Side-chain replacements in a minibinder against a scabin-related ADP-ribosyltransferase

The target is a scabin-related ADP-ribosyltransferase from Kitasatospora: MLAGATPILVHNCNSVYRADTRGHDEIFANGFEPKGDNVDINQHVHENRPDSGFVSTSKTKEAAEGFADDTYMGDETHIYKVRGSGIDVNAHFGADSPYPWEEEIAVAGKIHPHDIEGVWNHLGEWTANPGFRR

The starting design is a 68-residue minibinder: QLSPEQRASRRRLEAMVSAIESAQAELGIDLDNPDDTLALLETPDGFFVARAGDPAIERVRRRVERQQ

In silico complex, binder last:
């Protein structure tokens, strides 16, 4: 197991950011679920596996906005501000990071609703999550 | 019902999450300080987590390499 012999740096920060087309009625209720349970960070990043156990986030709001633009989210753009810890993909892969501008923090497992601070919609309007637990 | 492979994947995910959360609590990680980071190693006995730069990380890494 390649990751087992190489230390993985974990980013611990009150704020990471996720662009998503789903609105806050769904996300404040349910949080962000990973698609599966596969915690092989190489397969998540380089193979874009549909069974990944990571939820992708960005270290900065600007990187999340760039992702929304690059994927044409348009009027469905929502930028969630969440509390999360995850693998710093650029720090882990260095020059081999395939999308370094995304500034990805790969969060293992679910981002719970109580860790979601709020969301900016496509007009830049903020909605706070009443379920956020400080 | 999950296959044996899916059960193993679920257990590994849960172990990783639990190890990070336990380390954050035990070490008093300052979430307002982006330089207060963890390093995570997978070993045959599970995930070992400590502050980045802790000399125990290198000692554990070398032990794992000798066992391979």
């Amino acid at each position: 197991m390649l990751a087992g012999a190489t230390p993985i740096l974990v980013h611990n920060c009150n704020s990471v950011y996720r662009a998503d087309t789903r609105g806050h009625d769904e996300i404040f209720a349910n949080g962000f679920e990973p698609k599966g349970d596969n915690v092989d960070i190489n397969q998540h990043v380089h193979e874009n596996r549909p069974d990944s156990g990571f939820v992708s986030t960005s270290k900065t709001k600007e990187a999340a906005e760039g992702f929304a633009d690059d994927t044409y989210m348009g009027d469905e753009t929502h930028i969630y501000k969440v509390r999360g810890s995850g693998i710093d993909v650029n720090a882990h892969f260095g020059a081999d990071s395939p999308y370094p501008w995304e500034e990805e923090i790969a969060v293992a497992g679910k981002i719970h609703p109580h860790d979601i601070e709020g969301v900016w919609n496509h007009l830049g309007e903020w909605t706070a999550n009443p379920g956020f637990r400080r | 019902q999950l296959s044996p492979e899916q059960r193993a994947s679920r257990r590994r995910l849960e172990a990783m999450v639990s190890a990070i959360e336990s380390a954050q609590a035990e070490l008093g990680i300052d979430l307002d300080n982006p330089d207060d980071t963890l390093a995570l190693l997978e070993t045959p006995d599970g995930f070992f987590v400590a502050r980045a730069g802790d000399p125990a990380i290198e000692r554990v890494r070398r032990r794992v390499e000798r066992q391979q």

All structures and binding effects are predictions from modelled interfaces, and none is measured.

Once T37->W + L40->V is introduced, the binder is predicted to bind far more weakly than the starting design, which remains the template, the best design so far. In the template, binder T37 only grazes target V10 and N12, while binder L40 packs against target I8 and shares a backbone hydrogen bond with it. The variant has no reliably modelled binding position, and the effects of the two replacements cannot be separated.

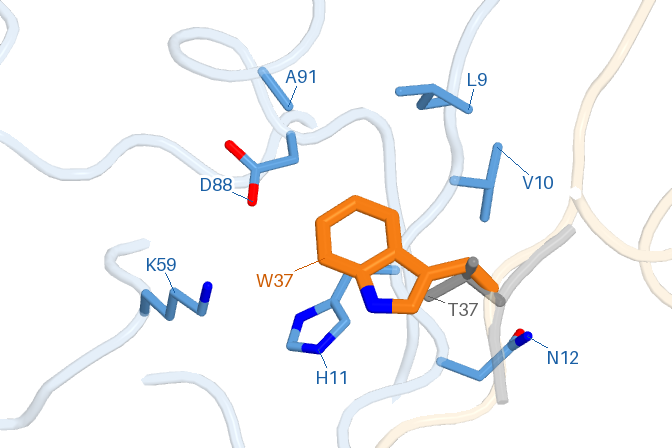
Binder T37->W near target V10, H11 and N12, with the old side chain gray, the new one orange and target residues blue. Only one of the repeated predictions is pictured each time, with dashes for its possible hydrogen bonds; the text goes by what most predictions agree on, which may be fewer bonds.

For the modelled complex, L38->Y + I57->M is an affinity-reducing change and is not kept. Binder Y38 retains the backbone bond to target V10 and the contact with N12, and adds packing against V10. Binder M57 rests on target P7, as isoleucine does. Binder L40 shifts from target I8 to V10, suggesting that the ring disturbs the fit of this binder strand.

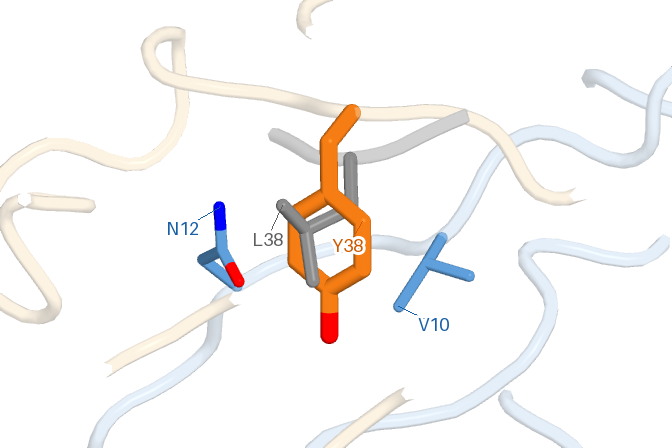
Binder L38->Y beside target V10 and N12.

Predicted binding after L13->V + E65->G moves sharply downward, and the template stands. Binder L13, on the first helix, sits among target D37, V39, A108 and G109, whereas binder E65 hardly reaches target A5. The variant cannot be placed with confidence. Valine may be too short to fill the leucine's site, and both new residues may destabilize their helices.

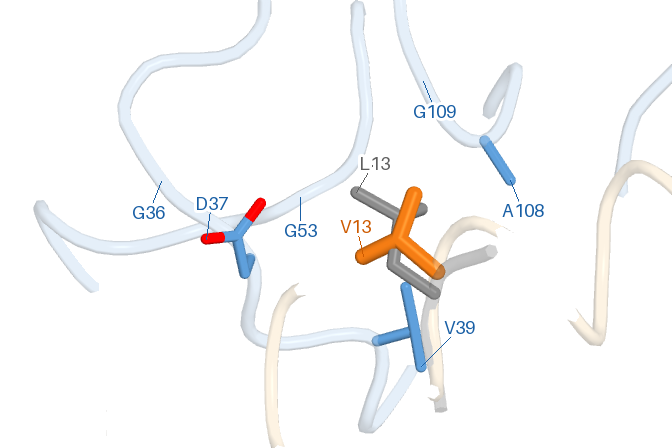
Binder L13->V among target D37, V39, A108 and G109.

With E42->M, the binder is predicted to be neither tighter nor weaker, so the template is unchanged. Both side chains only brush target G4, which may explain the tolerance. Elsewhere, binder L13 gains contact with target G53, and binder R10 loses its salt bridge to target D37.

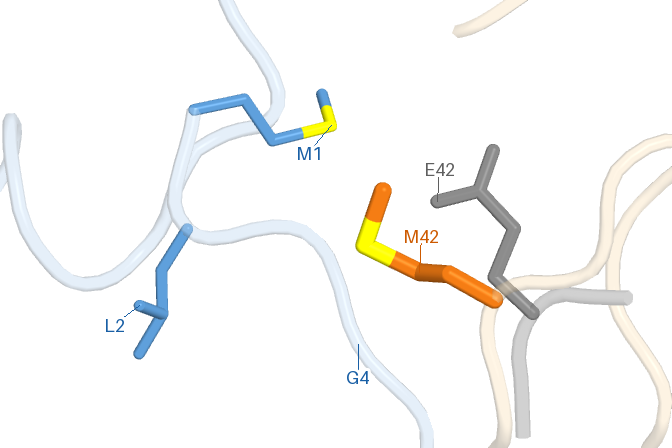
Binder E42->M near target M1, L2 and G4.

The L38->F replacement reduces predicted affinity and is not kept. Like tyrosine, binder F38 preserves the backbone bond to target V10 and packs against V10 and N12, while binder L40 again loses its packing with target I8. Because this replacement is made alone, it suggests that an aromatic ring fits here less well than leucine, despite the added contact.

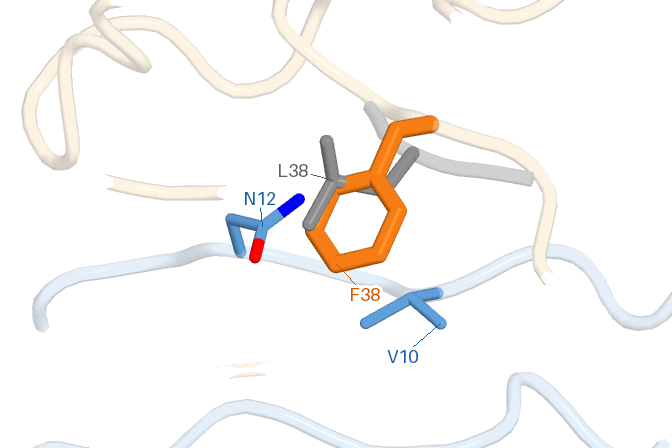
Binder L38->F beside target V10 and N12.

After L31->F + L41->I, computed binding moves upward, and this design becomes the template. Binder F31, in a loop, keeps the contact with target N12 and the backbone bond to N14, and also reaches C13 and R83. Binder I41 holds target P7 but gives up A5 and T6, while binder E65 settles against A5. The broad ring plausibly offers the cysteine and arginine a better packing surface, although either replacement could supply the gain.

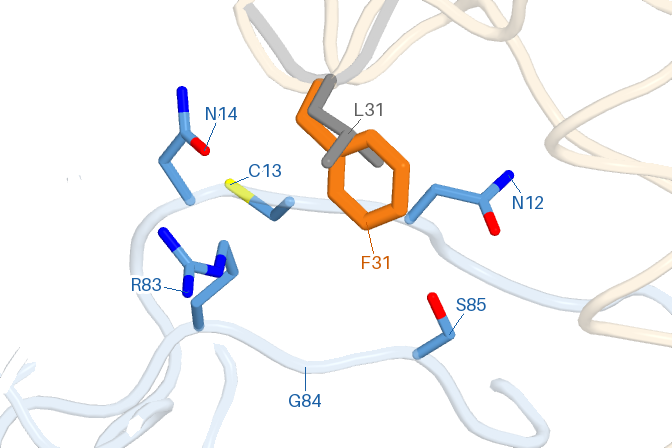
Binder L31->F with target N12, C13, N14 and R83.

Once P34->A + I41->D is introduced, the binder is expected to be far weaker, and neither replacement is kept. Binder residue 34 stays at the fringe of the interface, but D41 loses the isoleucine's contact with target P7. Binder F31 loses its bond to target N14, and binder V64 and E65 leave target A5. A charge is probably unwelcome at this nonpolar site, and removing proline may loosen the loop.

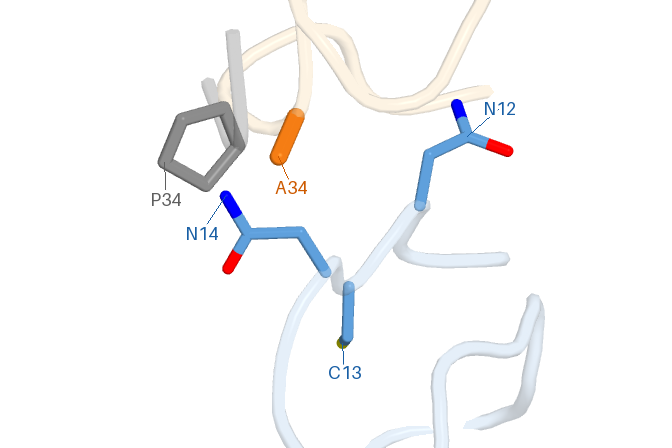
Binder P34->A near target N12, C13 and N14, with the old binder laid onto the new pose.

In the model, Q24->L + L40->W is a strongly affinity-reducing change and is set aside. Binder Q24 forms hydrogen bonds with target N12 and S85, which a leucine side chain cannot make. Tryptophan may also be too large for the place binder L40 occupies against target I8. No dependable complex emerges to distinguish these explanations.

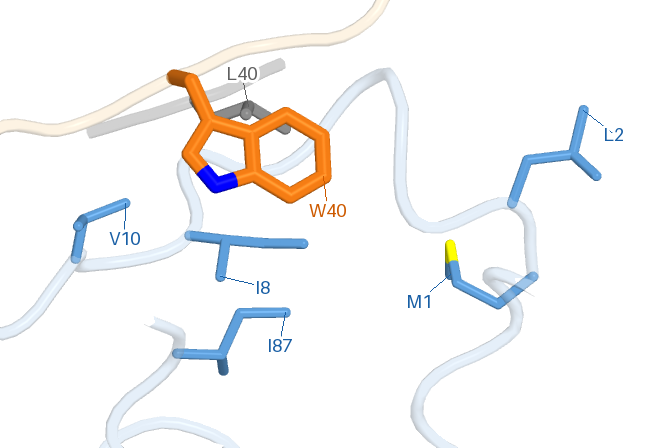
Binder L40->W near target I8, V10 and I87.

Relative to the template, predicted binding after R12->G + E65->K falls steeply, and the pair is dropped. Binder R12 lies against target V39 and binder E65 against target A5, and neither new residue keeps a stable contact. Glycine removes the side chain that covers the valine and may weaken the first helix, although the charge reversal could also contribute.

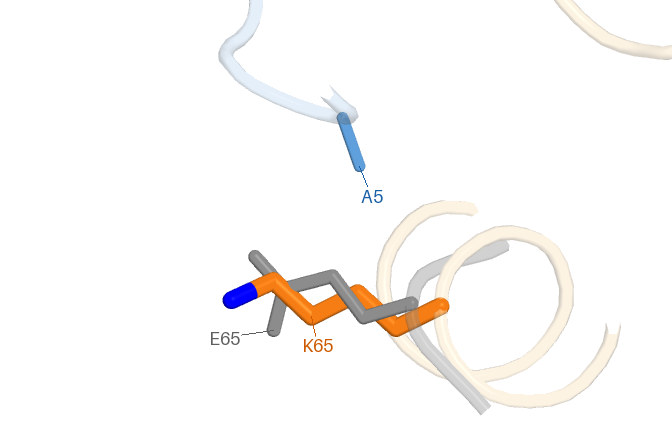
Binder E65->K near target A5.

With F31->P, the binder becomes weaker in the prediction, so the template keeps phenylalanine. Binder P31 maintains the backbone bond to target N14 and packs against that residue, but no longer covers target N12, C13 or R83. This supports the inference that the reach of the aromatic side chain is useful.

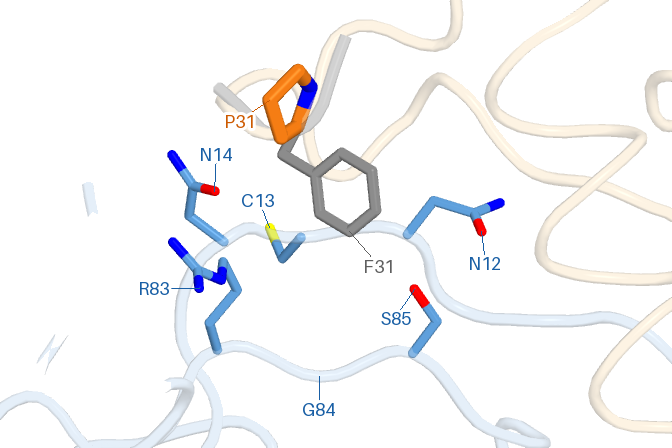
Binder F31->P with target N12, C13, N14 and R83.

For the modelled complex, L38->T + L40->Y greatly reduces affinity and is not retained. The backbone bonds to target V10 and I8 persist, and binder Y40 extends its packing from target I8 to V10 and I87. These contacts do not explain the loss. One possibility is that the new hydroxyl groups are poorly accommodated in nonpolar surroundings.

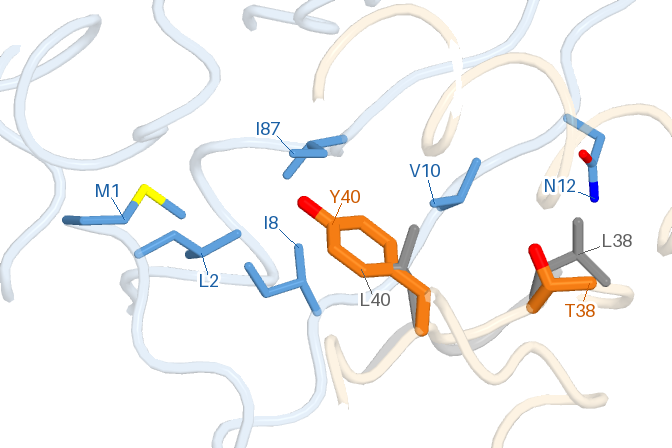
Binder L38->T + L40->Y near target I8, V10, N12 and I87.

Computed binding after T37->F + R61->M moves far downward, leaving the template in place. Binder F37 packs against target H11, which threonine only skims, and residue 61 of the binder trades target A5 for P7. Binder L38 also gains packing, so the contacts offer no clear cause. Both designs with an aromatic residue at binder position 37 fare badly, hinting at a size limit, but each carries a second replacement.

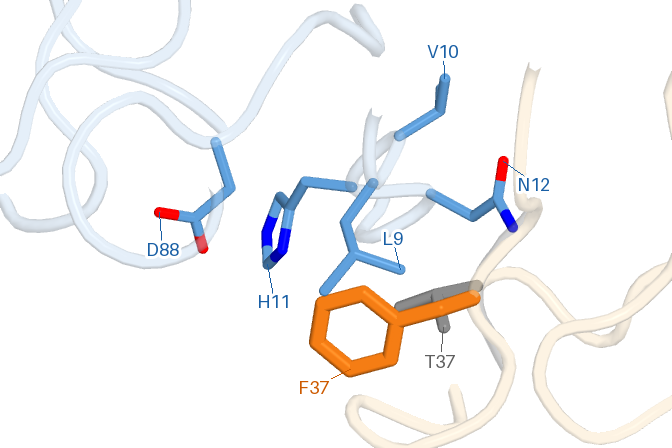
Binder T37->F near target L9, V10, H11 and N12.

Once Q6->S + I29->A is introduced, the binder is predicted to be much weaker, and the design is discarded. Binder residue 6 has only marginal contact with target D37 in either form. Binder A29 loses the isoleucine's packing against target N12, and nearby F31 loses both its contact with target C13 and its bond to N14. Binder I29 may therefore help to position the loop.

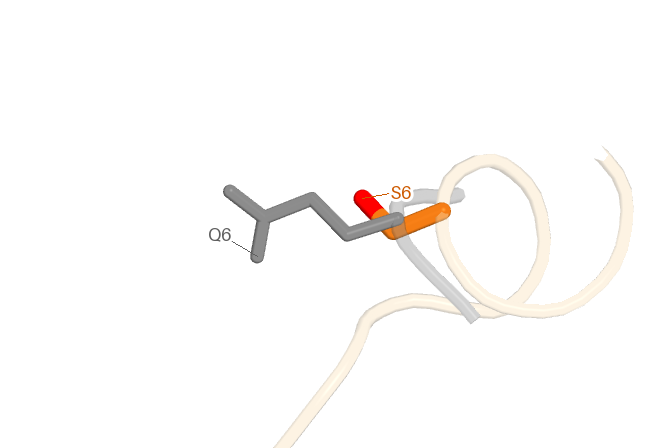
Binder Q6->S, with no target residue close enough to be drawn.

On the template carrying F31 and I41, E42->M is an affinity-neutral change in the model and is not adopted. Binder E42 lightly touches target M1 and L2, whereas M42 forms a backbone bond with target G4 and packs against G4 and V39. The added contacts bring no evident benefit, perhaps because holding the target's terminal segment in place has a cost.

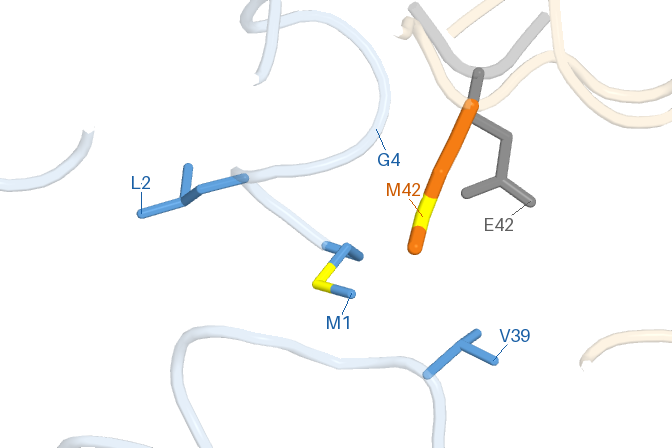
Binder E42->M with target M1, L2, G4 and V39.

Predicted binding after L38->T + F47->Q drops far below that of the template, which is retained. Binder L38 pairs with the backbone of target V10, while binder F47, on the second strand, has no persistent target contact. The variant finds no convincing binding position. Making both residues polar may undermine the binder's own fold.

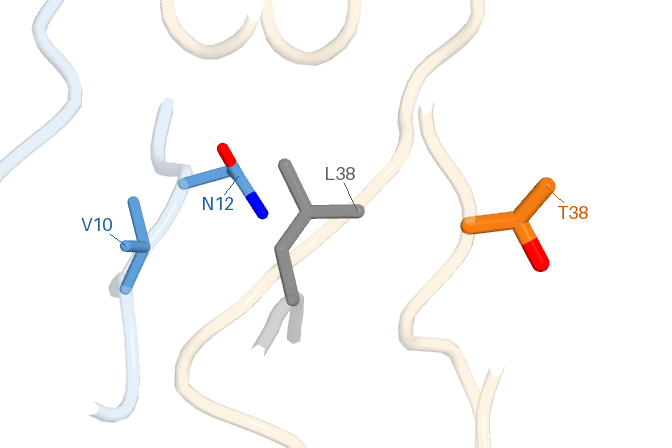
Binder L38->T beside target V10 and N12, with the variant laid onto the earlier design's pose.

With V17->W + D32->Q, the binder is expected to be far weaker, and the template stays. Binder V17 rests against target A108, and binder D32 forms a hydrogen bond with target N14. Tryptophan could crowd the first site and the longer glutamine could misalign the second, but the variant's placement is too uncertain to tell.

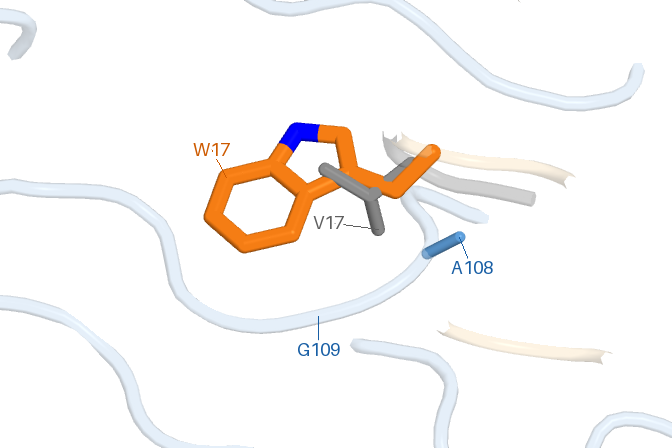
Binder V17->W beside target A108 and G109.

For the modelled complex, R12->K is a strongly affinity-enhancing change, and this design becomes the template. Binder K12 lies against target V39, as arginine does, and keeps the positive charge. Binder T37 gains packing with target H11, and binder I41 with target A5. Meanwhile, binder M16 and L40 lose packing with target F54 and I8, respectively, and binder F31 loses its bond to target N14. These mixed shifts do not account for so large a gain, though the slimmer lysine may let the helix seat more comfortably.

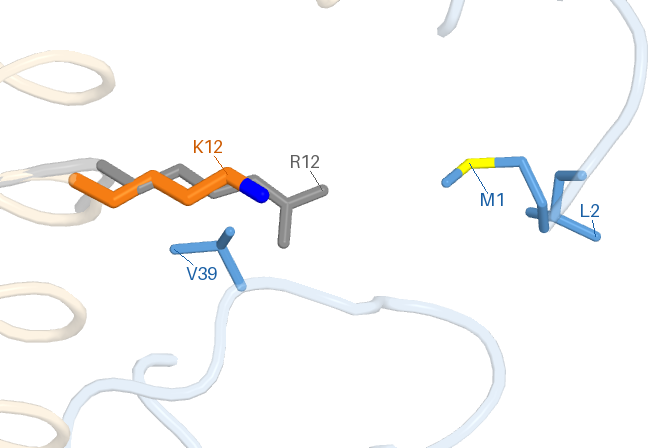
Binder R12->K near target M1, L2 and V39.

After T37->V + L40->I, predicted binding moves upward, and both replacements are kept. Binder V37 exchanges a hydroxyl for a methyl group and contacts target L9 as well as H11. Binder I40 keeps the backbone bond to target I8 and adds packing against I8 and V10, while binder S9 gains hydrogen bonds to target D37. Both new side chains are nonpolar and beta-branched, which probably suits this hydrophobic target strand, but their separate contributions are unknown.

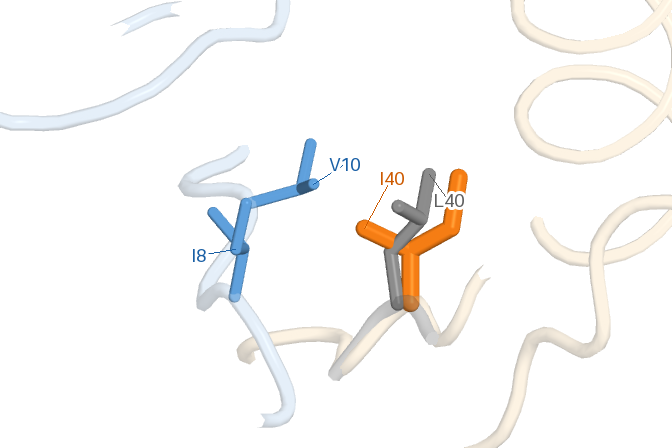
Binder L40->I beside target I8 and V10.

The best design overall carries R12->K + L31->F + T37->V + L40->I + L41->I and is predicted to bind far better than the starting design, with a confidently modelled interface. Its sequence is: QLSPEQRASRRKLEAMVSAIESAQAELGIDFDNPDDVLAIIETPDGFFVARAGDPAIERVRRRVERQQ

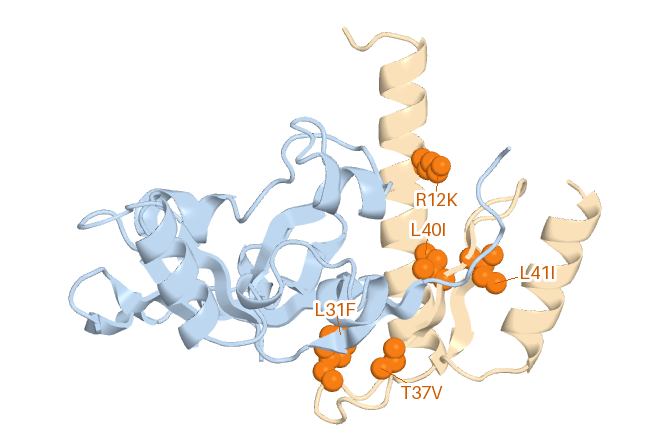
The whole final complex, with the target pale blue, the binder pale orange and side chains that differ from the start as orange spheres.

The predictions favor a binder that pairs a strand with the target, joining binder positions 38 and 40 to target V10 and I8 through backbone hydrogen bonds. The preferred binder side chains along this stretch are aliphatic and moderate in size: valine at 37, leucine at 38, and isoleucine at 40 and 41. In the preceding loop, the best design places phenylalanine at 31 against target N12, C13 and R83, and retains isoleucine at 29. Binder Q24 and D32 supply hydrogen bonds to target N12, S85 and N14. On the first helix, lysine is favored over arginine at 12, beside target V39, while the nonpolar binder residues L13, M16 and V17 cover the patch around target V39, F54 and A108.

The predictions disfavor aromatic residues at binder position 38 and proline at 31, and show no advantage for methionine at 42. With less certainty, since the evidence comes from paired replacements, they also disfavor large rings at binder positions 17, 37 and 40, polar or charged residues at 38, 41 and 47, loss of the amide at 24, and cutting positions 12, 13 and 29 back to small residues. A close fit appears to matter more to this target than additional contact alone.